The target was a DUF370 domain-containing protein from Bacillaceae.

Target sequence: MYLHIGEDILVKTDEVIAILDKQILQSSFIMREFLDRKKEMTVNLAKGSIKSIVVTNKHIYYSPLASVTLKKRSQQKTILINGS

Starting nanobody, numbered sequentially along the chain: QVQLVESGGGSVQAGGSLRLSCAASGQTLSRYNVGWFRQAPGKEREGVAALEAQLDYTYYADSVKGRFTVSLDNAKNTVYLQMNSLKPEDTALYYCAATDRITFGLLRPSSYDYWGQGTQVTVSA

A model of the two together, with the target as the first chain:
């Protein structure tokens, strides 16, 4: 089961720990510090604006897709898998 | 590799304005974070203002909030620092710096990889 997160990158849905809005970087110093400590695991998929952060077991992705969009895609795949 | 060149420094009376420029070459700043720093004689280098291009966030030291504005002109690949209502304590050598990493502490010098040469700002009473 895969989720498309931008630039033709697919991630397994079971590997996704969190889908975060970029606003978390403005409102949470703890989250910003966590992401800075994990900078070696980061992959920037955005050619322009960053809109969301996708945290997985192996990588942290900066995505040009809105967090709402990614969450809806995950829900749609779940519905289809369950025999929608 | 990005190279940064500051300009626009000079002498001004208290209450005046200056606009500093940080022109970049080698890479476009649209995927960079850019910070402005200053260092007065006998003091440590301090962060003044920063801009995160891809996140569209700006940051200011408390001492300059409401007086200074940072902005990016993508077409000229240049970051500006508009300095209004200048005070004698704003006298310093001003530097721009850049990084392509998302980092904690955008006003900390250690967060930046590339540095300009600096431009002098002198504010007389």
């Amino acid at each position: 089961m895969y989720l498309h997160i931008g630039e033709d990158i697919l991630v397994k849905t079971d590997e996704v720990i969190a889908i975060l809005d970029k606003q978390i970087l403005q409102s949470s110093f703890i989250m910003r510090e966590f992401l800075d400590r994990k900078k070696e695991m980061t992959v920037n998929l955005a050619k322009g604006s960053i809109k969301s952060i996708v945290v997985t077991n192996k990588h942290i992705y900066y995505s040009p897709l809105a967090s709402v969009t990614l969450k809806k895609r995950s829900q749609q795949k779940t519905i289809l898998i369950n025999g929608s | 590799q990005v190279q940064l060149v500051e300009s626009g420094g000079g002498s001004v009376q208290a209450g005046g304005s200056l606009r500093l420029s940080c022109a970049a070459s080698g890479q476009t700043l649209s995927r960079y974070n850019v910070g402005w720093f200053r260092q007065a004689p006998g003091k440590e280098r301090e962060g003044v203002a920063a801009l995160e291009a891809q996140l569209d966030y700006t940051y200011y030291a408390d001492s300059v909030k409401g007086r200074f504005t940072v902005s990016l002109d993508n077409a000229k690949n240049t970051v500006y620092l508009q300095m209004n209502s200048l005070k004698p304590e704003d006298t310093a050598l001003y530097y721009c710096a850049a990084t392509d990493r998302i980092t904690f502490g955008l006003l900390r010098p250690s967060s930046y990889d590339y540095w300009g040469q600096g431009t002098q700002v002198t504010v007389s009473a």

All structures and binding effects described here were computed, and none is an experimental finding.

## Variant 1

Binding after Gln54Pro/Tyr57Trp/Arg101Pro/Thr103Met was predicted to be much weaker than for the starting design. The model could not place this variant reliably. In the binder's CDR2, Gln54 had hydrogen-bonded to target Asn44 and the backbones of Ala46, Gly48 and Ile50, and Tyr57 to the Lys22 backbone. In CDR3, Thr103 had bonded to target Arg32 and Asp36, while Arg101 sat near the like-charged Lys39. Proline lacks both glutamine's amide and a backbone NH, making position 54 a plausible but unproven culprit.

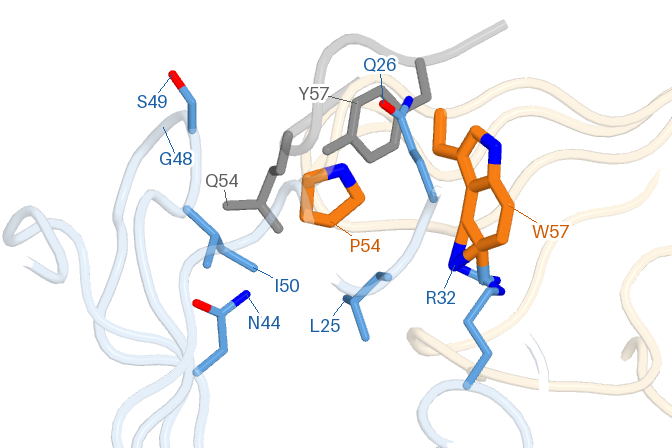
Tyr57Trp and Gln54Pro near target Gln26, Asn44 and Ile50, with old side chains gray, new ones orange and target residues blue. These views use one predicted model apiece and draw its polar contacts as dashes; the text counts only contacts that most of the models share.

## Variant 2

Leu55Tyr probably impaired binding severely, according to the model. No trustworthy pose emerged. Leu55, in CDR2, had nestled against target Lys22, Leu25 and Ile50, with its backbone hydrogen-bonded to Lys22. A rigid phenol ring was likely too bulky for that space.

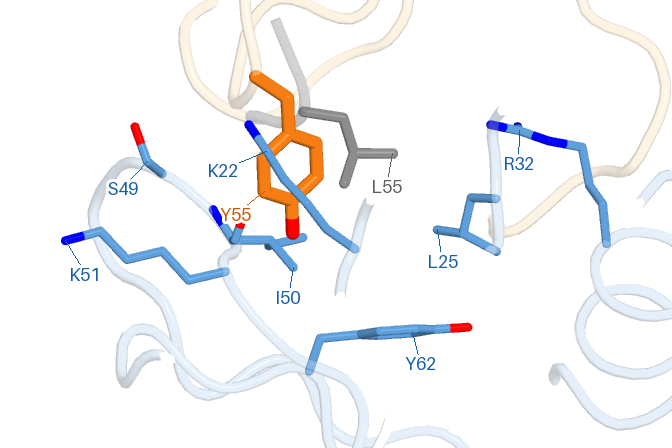
Leu55Tyr overlaid on the earlier pose, near target Lys22, Leu25 and Ile50.

## Variant 3

The Tyr59Trp variant was expected to gain affinity for the target. In CDR2, Tyr59 had hydrogen-bonded to target Arg32, whereas tryptophan only grazed Arg32 and Gln26. These contacts did not explain the gain. The variant became the current lead.

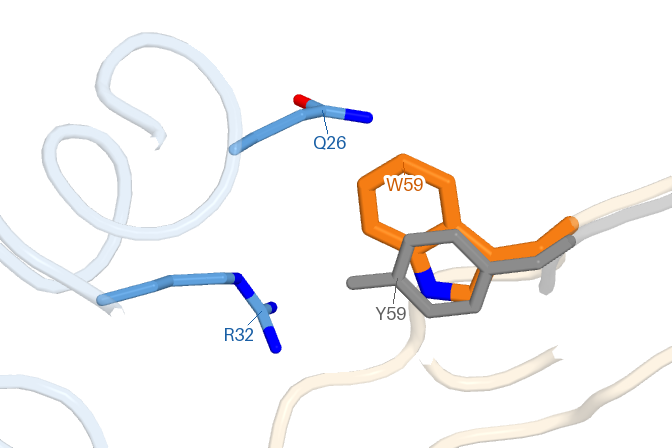
Tyr59Trp beside target Gln26 and Arg32.

## Variant 4

For Arg31Tyr/Glu52Gln/Ile102Leu/Leu106Lys, predicted binding went down sharply. The complex could not be modelled with confidence. Arg31, in CDR1, had bonded to the target's Ala46 backbone and rested on Lys47, and Ile102, in CDR3, had lain against Tyr62. Glu52, in CDR2, had formed a salt bridge with target Arg32, which Leu106 in CDR3 brushed. Removing an acid and adding a base near that arginine may have hurt, though no mutation was isolated here.

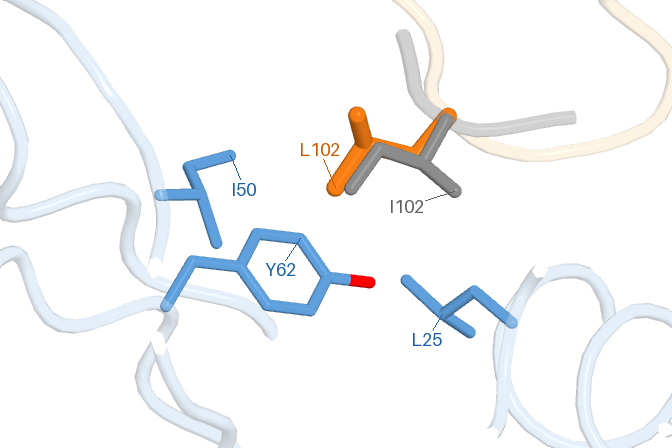
Ile102Leu overlaid on the earlier pose, near target Leu25, Ile50 and Tyr62.

## Variant 5

Binding after Gln54Val/Leu55Tyr/Trp59Asn/Phe104Asp was computed to be far weaker. The pose was again uncertain. Valine could not reproduce Gln54's side-chain hydrogen bonds, asparagine removed the ring at 59, and aspartate put a charge where Phe104, in CDR3, had covered target Phe29 and Arg32. Leu55Tyr had been very damaging alone, so the other three could not be judged.

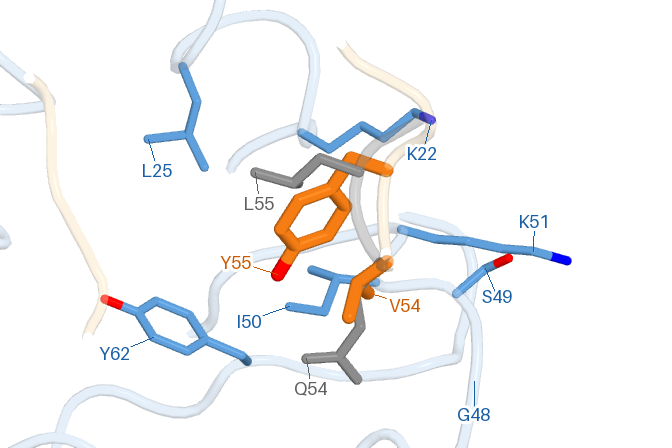
Leu55Tyr and Gln54Val overlaid on the earlier pose, near target Lys22, Gly48 and Ile50.

## Variant 6

Trp59Gln probably weakened binding greatly, by the model's estimate. Tryptophan's light contact with target Gln26 and Arg32 gave way to no lasting contact at all. Binder Leu55 and Tyr57 both lost their hydrogen bonds to target Lys22, with the Leu55 backbone bonding to Gln26 instead. An aromatic ring at 59 may therefore have helped hold CDR2 in place.

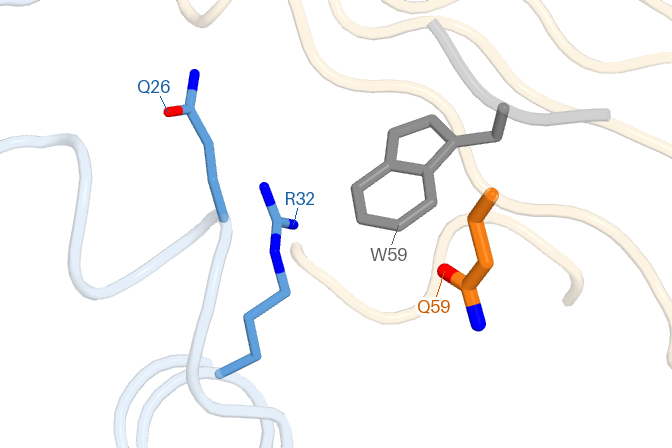
Trp59Gln beside target Gln26 and Arg32.

## Variant 7

The Ile102Leu variant was predicted to lose affinity. Both side chains lay against target Tyr62, so the contacts offered no explanation. Isoleucine branches closer to the backbone than leucine does, which may have suited the shape of CDR3.

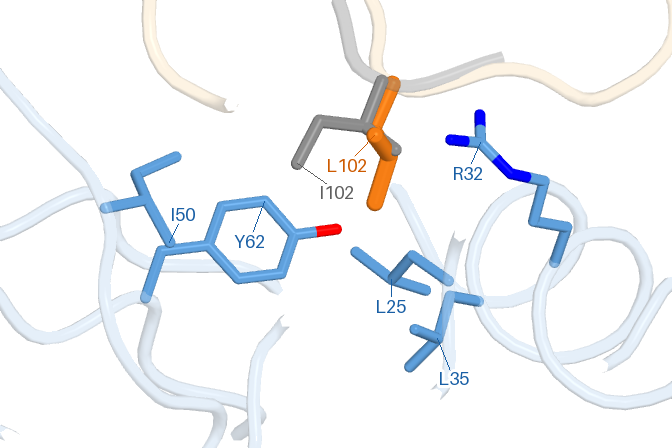
Ile102Leu near target Leu25, Ile50 and Tyr62.

## Variant 8

With Glu52Gly/Tyr57Phe/Ile102Leu/Phe104Ile, modelled binding went down. Gly52 gave up the salt bridge to target Arg32. Phe57 lay along Lys22, Gln23, Leu25 and Gln26, but had no hydroxyl for the Lys22 backbone. Leu102 touched Asn44 as well as Tyr62, and Ile104 left Phe29 to contact Leu25, Arg32, Leu35, Asp36 and Tyr62.

Elsewhere in the binder, Arg108 gained a salt bridge with target Asp36, while Arg31 lost its bond to Ala46 and Leu55 its packing on Lys22. Broader packing apparently did not make up for the losses.

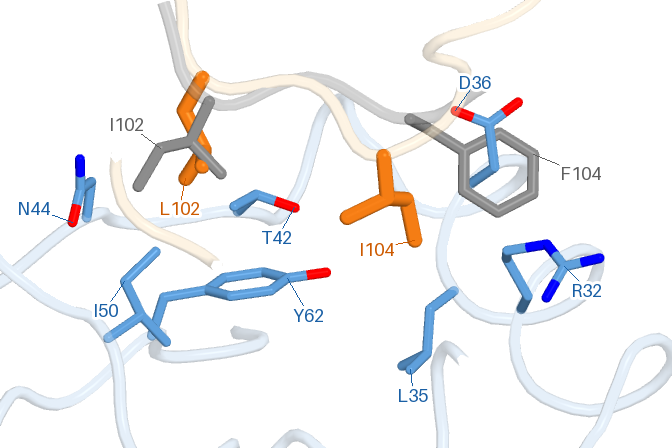
Phe104Ile and Ile102Leu near target Arg32, Leu35 and Tyr62, with the old binder overlaid on the new pose.

## Variant 9

Binding after Leu55Val was predicted to be weaker. Valine still touched target Lys22 and Ile50 but no longer reached Leu25, and the hydrogen bonds from binder positions 55 and 57 to Lys22 disappeared. Together with the tyrosine result, this suggested a site closely matched to leucine's size.

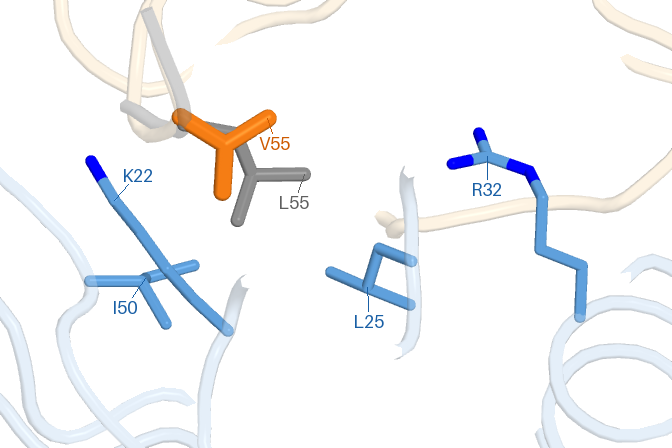
Leu55Val among target Lys22, Leu25 and Ile50.

## Variant 10

Phe104Pro probably improved binding, the model indicated. Phenylalanine's packing on target Phe29 and Arg32 was replaced by a backbone hydrogen bond to Arg32. Binder Arg101 gained a salt bridge with target Asp36, Ile102 reached Ile50, and Trp59 settled onto Gln26. Proline restricts the backbone and may have held CDR3 in a better-fitting shape. This variant, which retained Trp59, became the current lead.

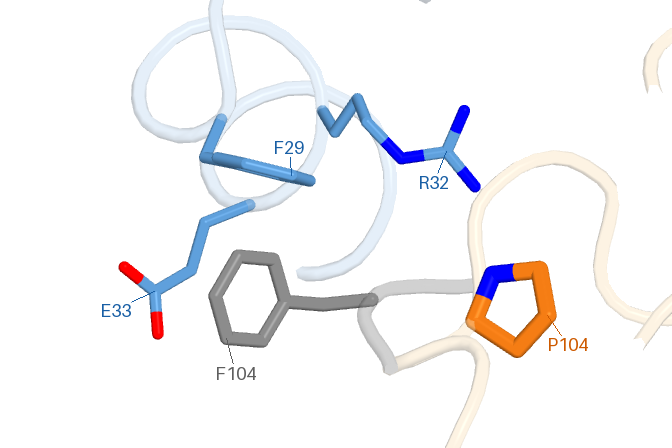
Phe104Pro beside target Phe29, Arg32 and Glu33.

## Variant 11

The Leu55Tyr variant of the new lead was expected to lose much of its affinity. As before, no dependable pose was found once the leucine between target Lys22, Leu25 and Ile50 was replaced. The changes at 59 and 104 had apparently made no room for a ring.

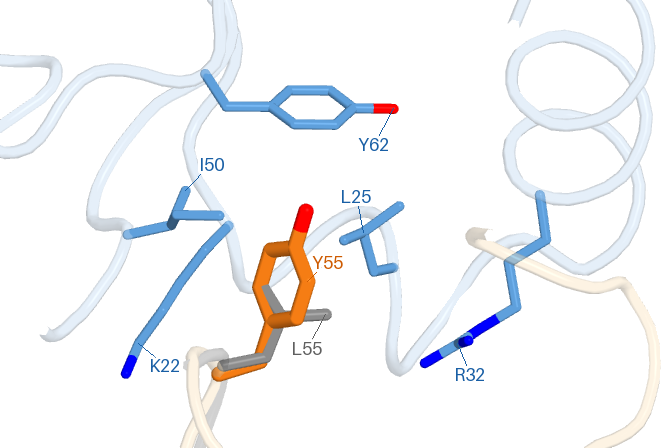
Leu55Tyr near target Lys22, Leu25 and Ile50.

## Variant 12

For Asp56Glu/Ile102Val/Gly105Asp/Leu106Asn, computed binding went up. In CDR2, Asp56 had only skimmed target Lys22, but the longer glutamate formed a salt bridge with it and a hydrogen bond to Ser49. Val102 stayed on Tyr62 and exchanged Ile50 for Arg32. Position 105 made no persistent contact before or after, and Asn106 touched Arg32 more lightly than leucine had.

Binder Pro104 gained packing on target Phe29 and Glu33. Thr103 lost its packing on Leu25 and Arg32, and now bonded to Arg32 through its own backbone rather than to the arginine's backbone. Glu56 offered the clearest rationale, although the gain belonged to the set. All four mutations were carried into the current lead.

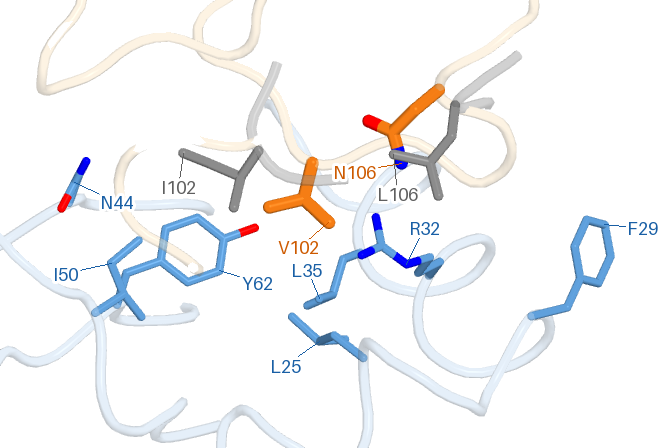
Ile102Val and Leu106Asn near target Phe29, Arg32 and Tyr62.

## Variant 13

Binding after Leu55Phe/Val102Ala/Pro104Ile/Asn106Thr was modelled as much weaker. No convincing complex was obtained. Alanine shortened the side chain lying on target Arg32 and Tyr62, isoleucine replaced the proline seated on Phe29, Arg32, Glu33 and Asp36, and threonine altered a marginal Arg32 contact. Phe55 may have crowded its site, as suspected for tyrosine, but its effect was not separable.

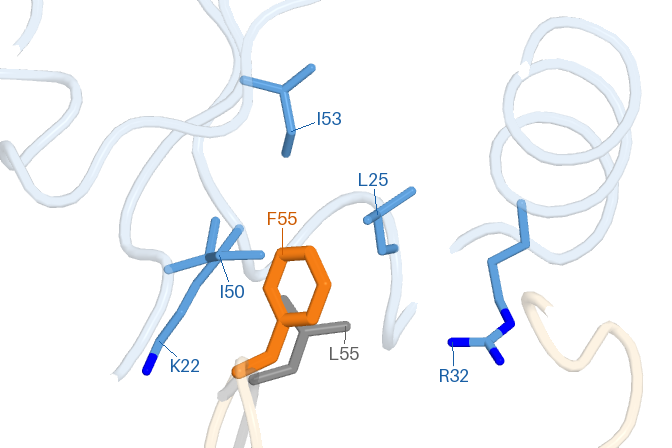
Leu55Phe near target Lys22, Leu25 and Ile50.

## Variant 14

Tyr57Ile probably reduced binding, going by the prediction. Isoleucine kept the packing on target Leu25 and Gln26 and touched Lys22, but could not hydrogen-bond to the Lys22 backbone. The binder shifted, breaking the links from its Arg31, Glu52 and Gln54 to target Ala46, Arg32 and Asn44, respectively.

Binder Leu55 now touched Tyr62 and Thr58 bonded to Gln26, but Arg31 approached the like-charged Lys39. Tyrosine therefore seemed to help set the register of the whole interface.

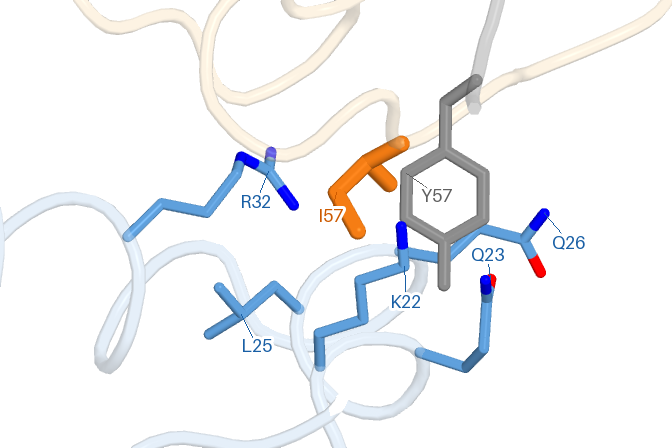
Tyr57Ile beside target Lys22, Leu25 and Gln26.

## Variant 15

The Glu56Thr/Tyr57Phe/Val102Leu/Pro104Tyr variant was predicted to lose a great deal of affinity. Thr56 kept only a hydrogen bond to target Lys22, without the salt bridge or the Ser49 bond. Phe57 packed more widely but lost the bond to the Lys22 backbone. Leu102 retained only Tyr62, and Tyr104 only Phe29 and Glu33. Binder Arg101 also lost its salt bridge with Asp36. The drop plausibly reflected losses in both loops.

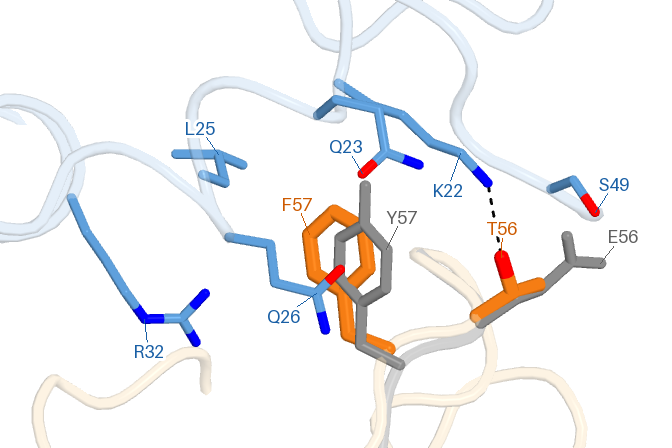
Tyr57Phe and Glu56Thr near target Lys22, Gln26 and Ser49.

## Variant 16

With Arg31Phe/Gln54Asn/Leu55Gln/Arg101Lys, expected binding fell steeply. The model found no secure placement. Phenylalanine could not replace Arg31's hydrogen bonds to the target's Asn44 and Ala46 backbones. Asparagine shortened the reach of the amide at 54, glutamine brought polarity against Leu25 and Ile50, and lysine kept the charge that had paired with Asp36 but changed its geometry. Any of these could have contributed.

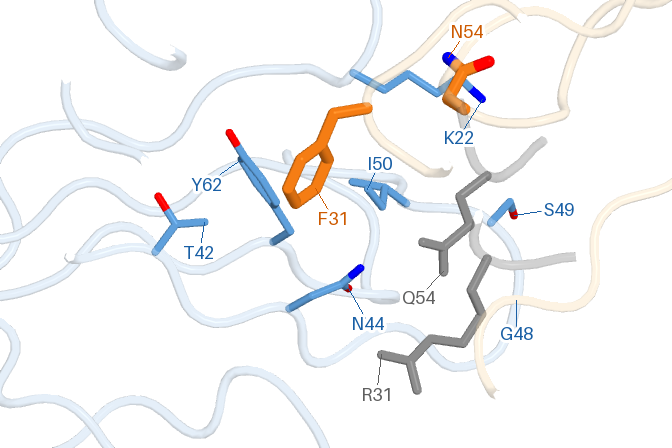
Gln54Asn and Arg31Phe near target Asn44, Gly48 and Ile50.

## Variant 17

Binding after Glu56Met was predicted to be far weaker. The pose became unreliable. Methionine is similar in length to glutamate but uncharged, so it could not keep the salt bridge to target Lys22 and was a poor partner for Ser49. This single mutation supported the inference that the carboxylate mattered.

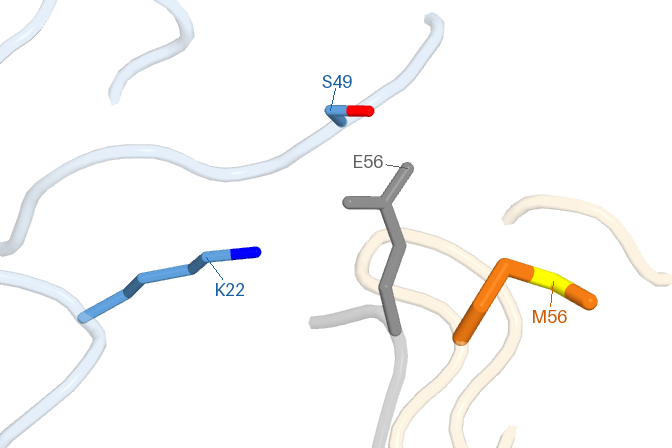
Glu56Met overlaid on the earlier pose, beside target Lys22 and Ser49.

## Final design

The best design was variant 12, carrying Asp56Glu/Tyr59Trp/Ile102Val/Phe104Pro/Gly105Asp/Leu106Asn. It was predicted to bind far better than the starting nanobody, with a confidently modelled interface.

Final sequence: QVQLVESGGGSVQAGGSLRLSCAASGQTLSRYNVGWFRQAPGKEREGVAALEAQLEYTWYADSVKGRFTVSLDNAKNTVYLQMNSLKPEDTALYYCAATDRVTPDNLRPSSYDYWGQGTQVTVSA

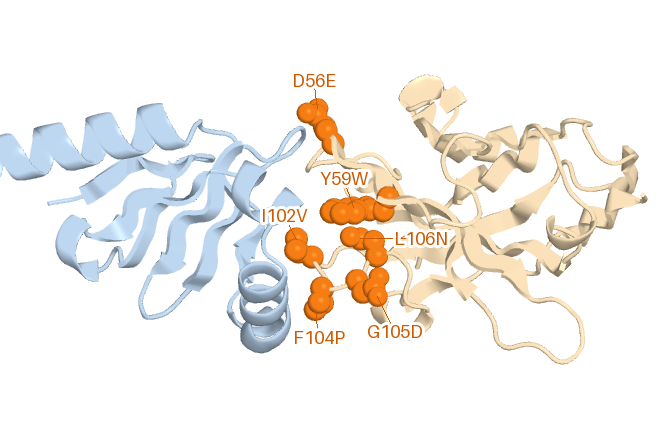
The whole final complex, with the target pale blue, the binder pale orange and side chains that differ from the start as orange spheres.

## What the predictions favored

Single mutations gave the clearest guidance in CDR2. The predictions favored leucine at binder position 55 against target Leu25 and Ile50, glutamate at 56 for Lys22 and Ser49, tyrosine at 57 for the Lys22 backbone, and tryptophan at 59 over Gln26. They also retained binder Glu52 opposite target Arg32, and Arg31 and Gln54 as hydrogen-bonding partners for the stretch from Asn44 to Ile50, though these three were only changed in combinations.

In CDR3, they favored proline at 104 against the target helix bearing Phe29 and Arg32, and a beta-branched residue at 102 against Tyr62. Alongside these, binder Arg101 paired with target Asp36 despite the nearby Lys39, and the Thr103 backbone bonded to Arg32.

The changes to avoid were an aromatic or smaller residue at 55, loss of the acid at 56, a small polar residue at 59, leucine at 102, and trading the hydrogen bond of Tyr57 for packing alone.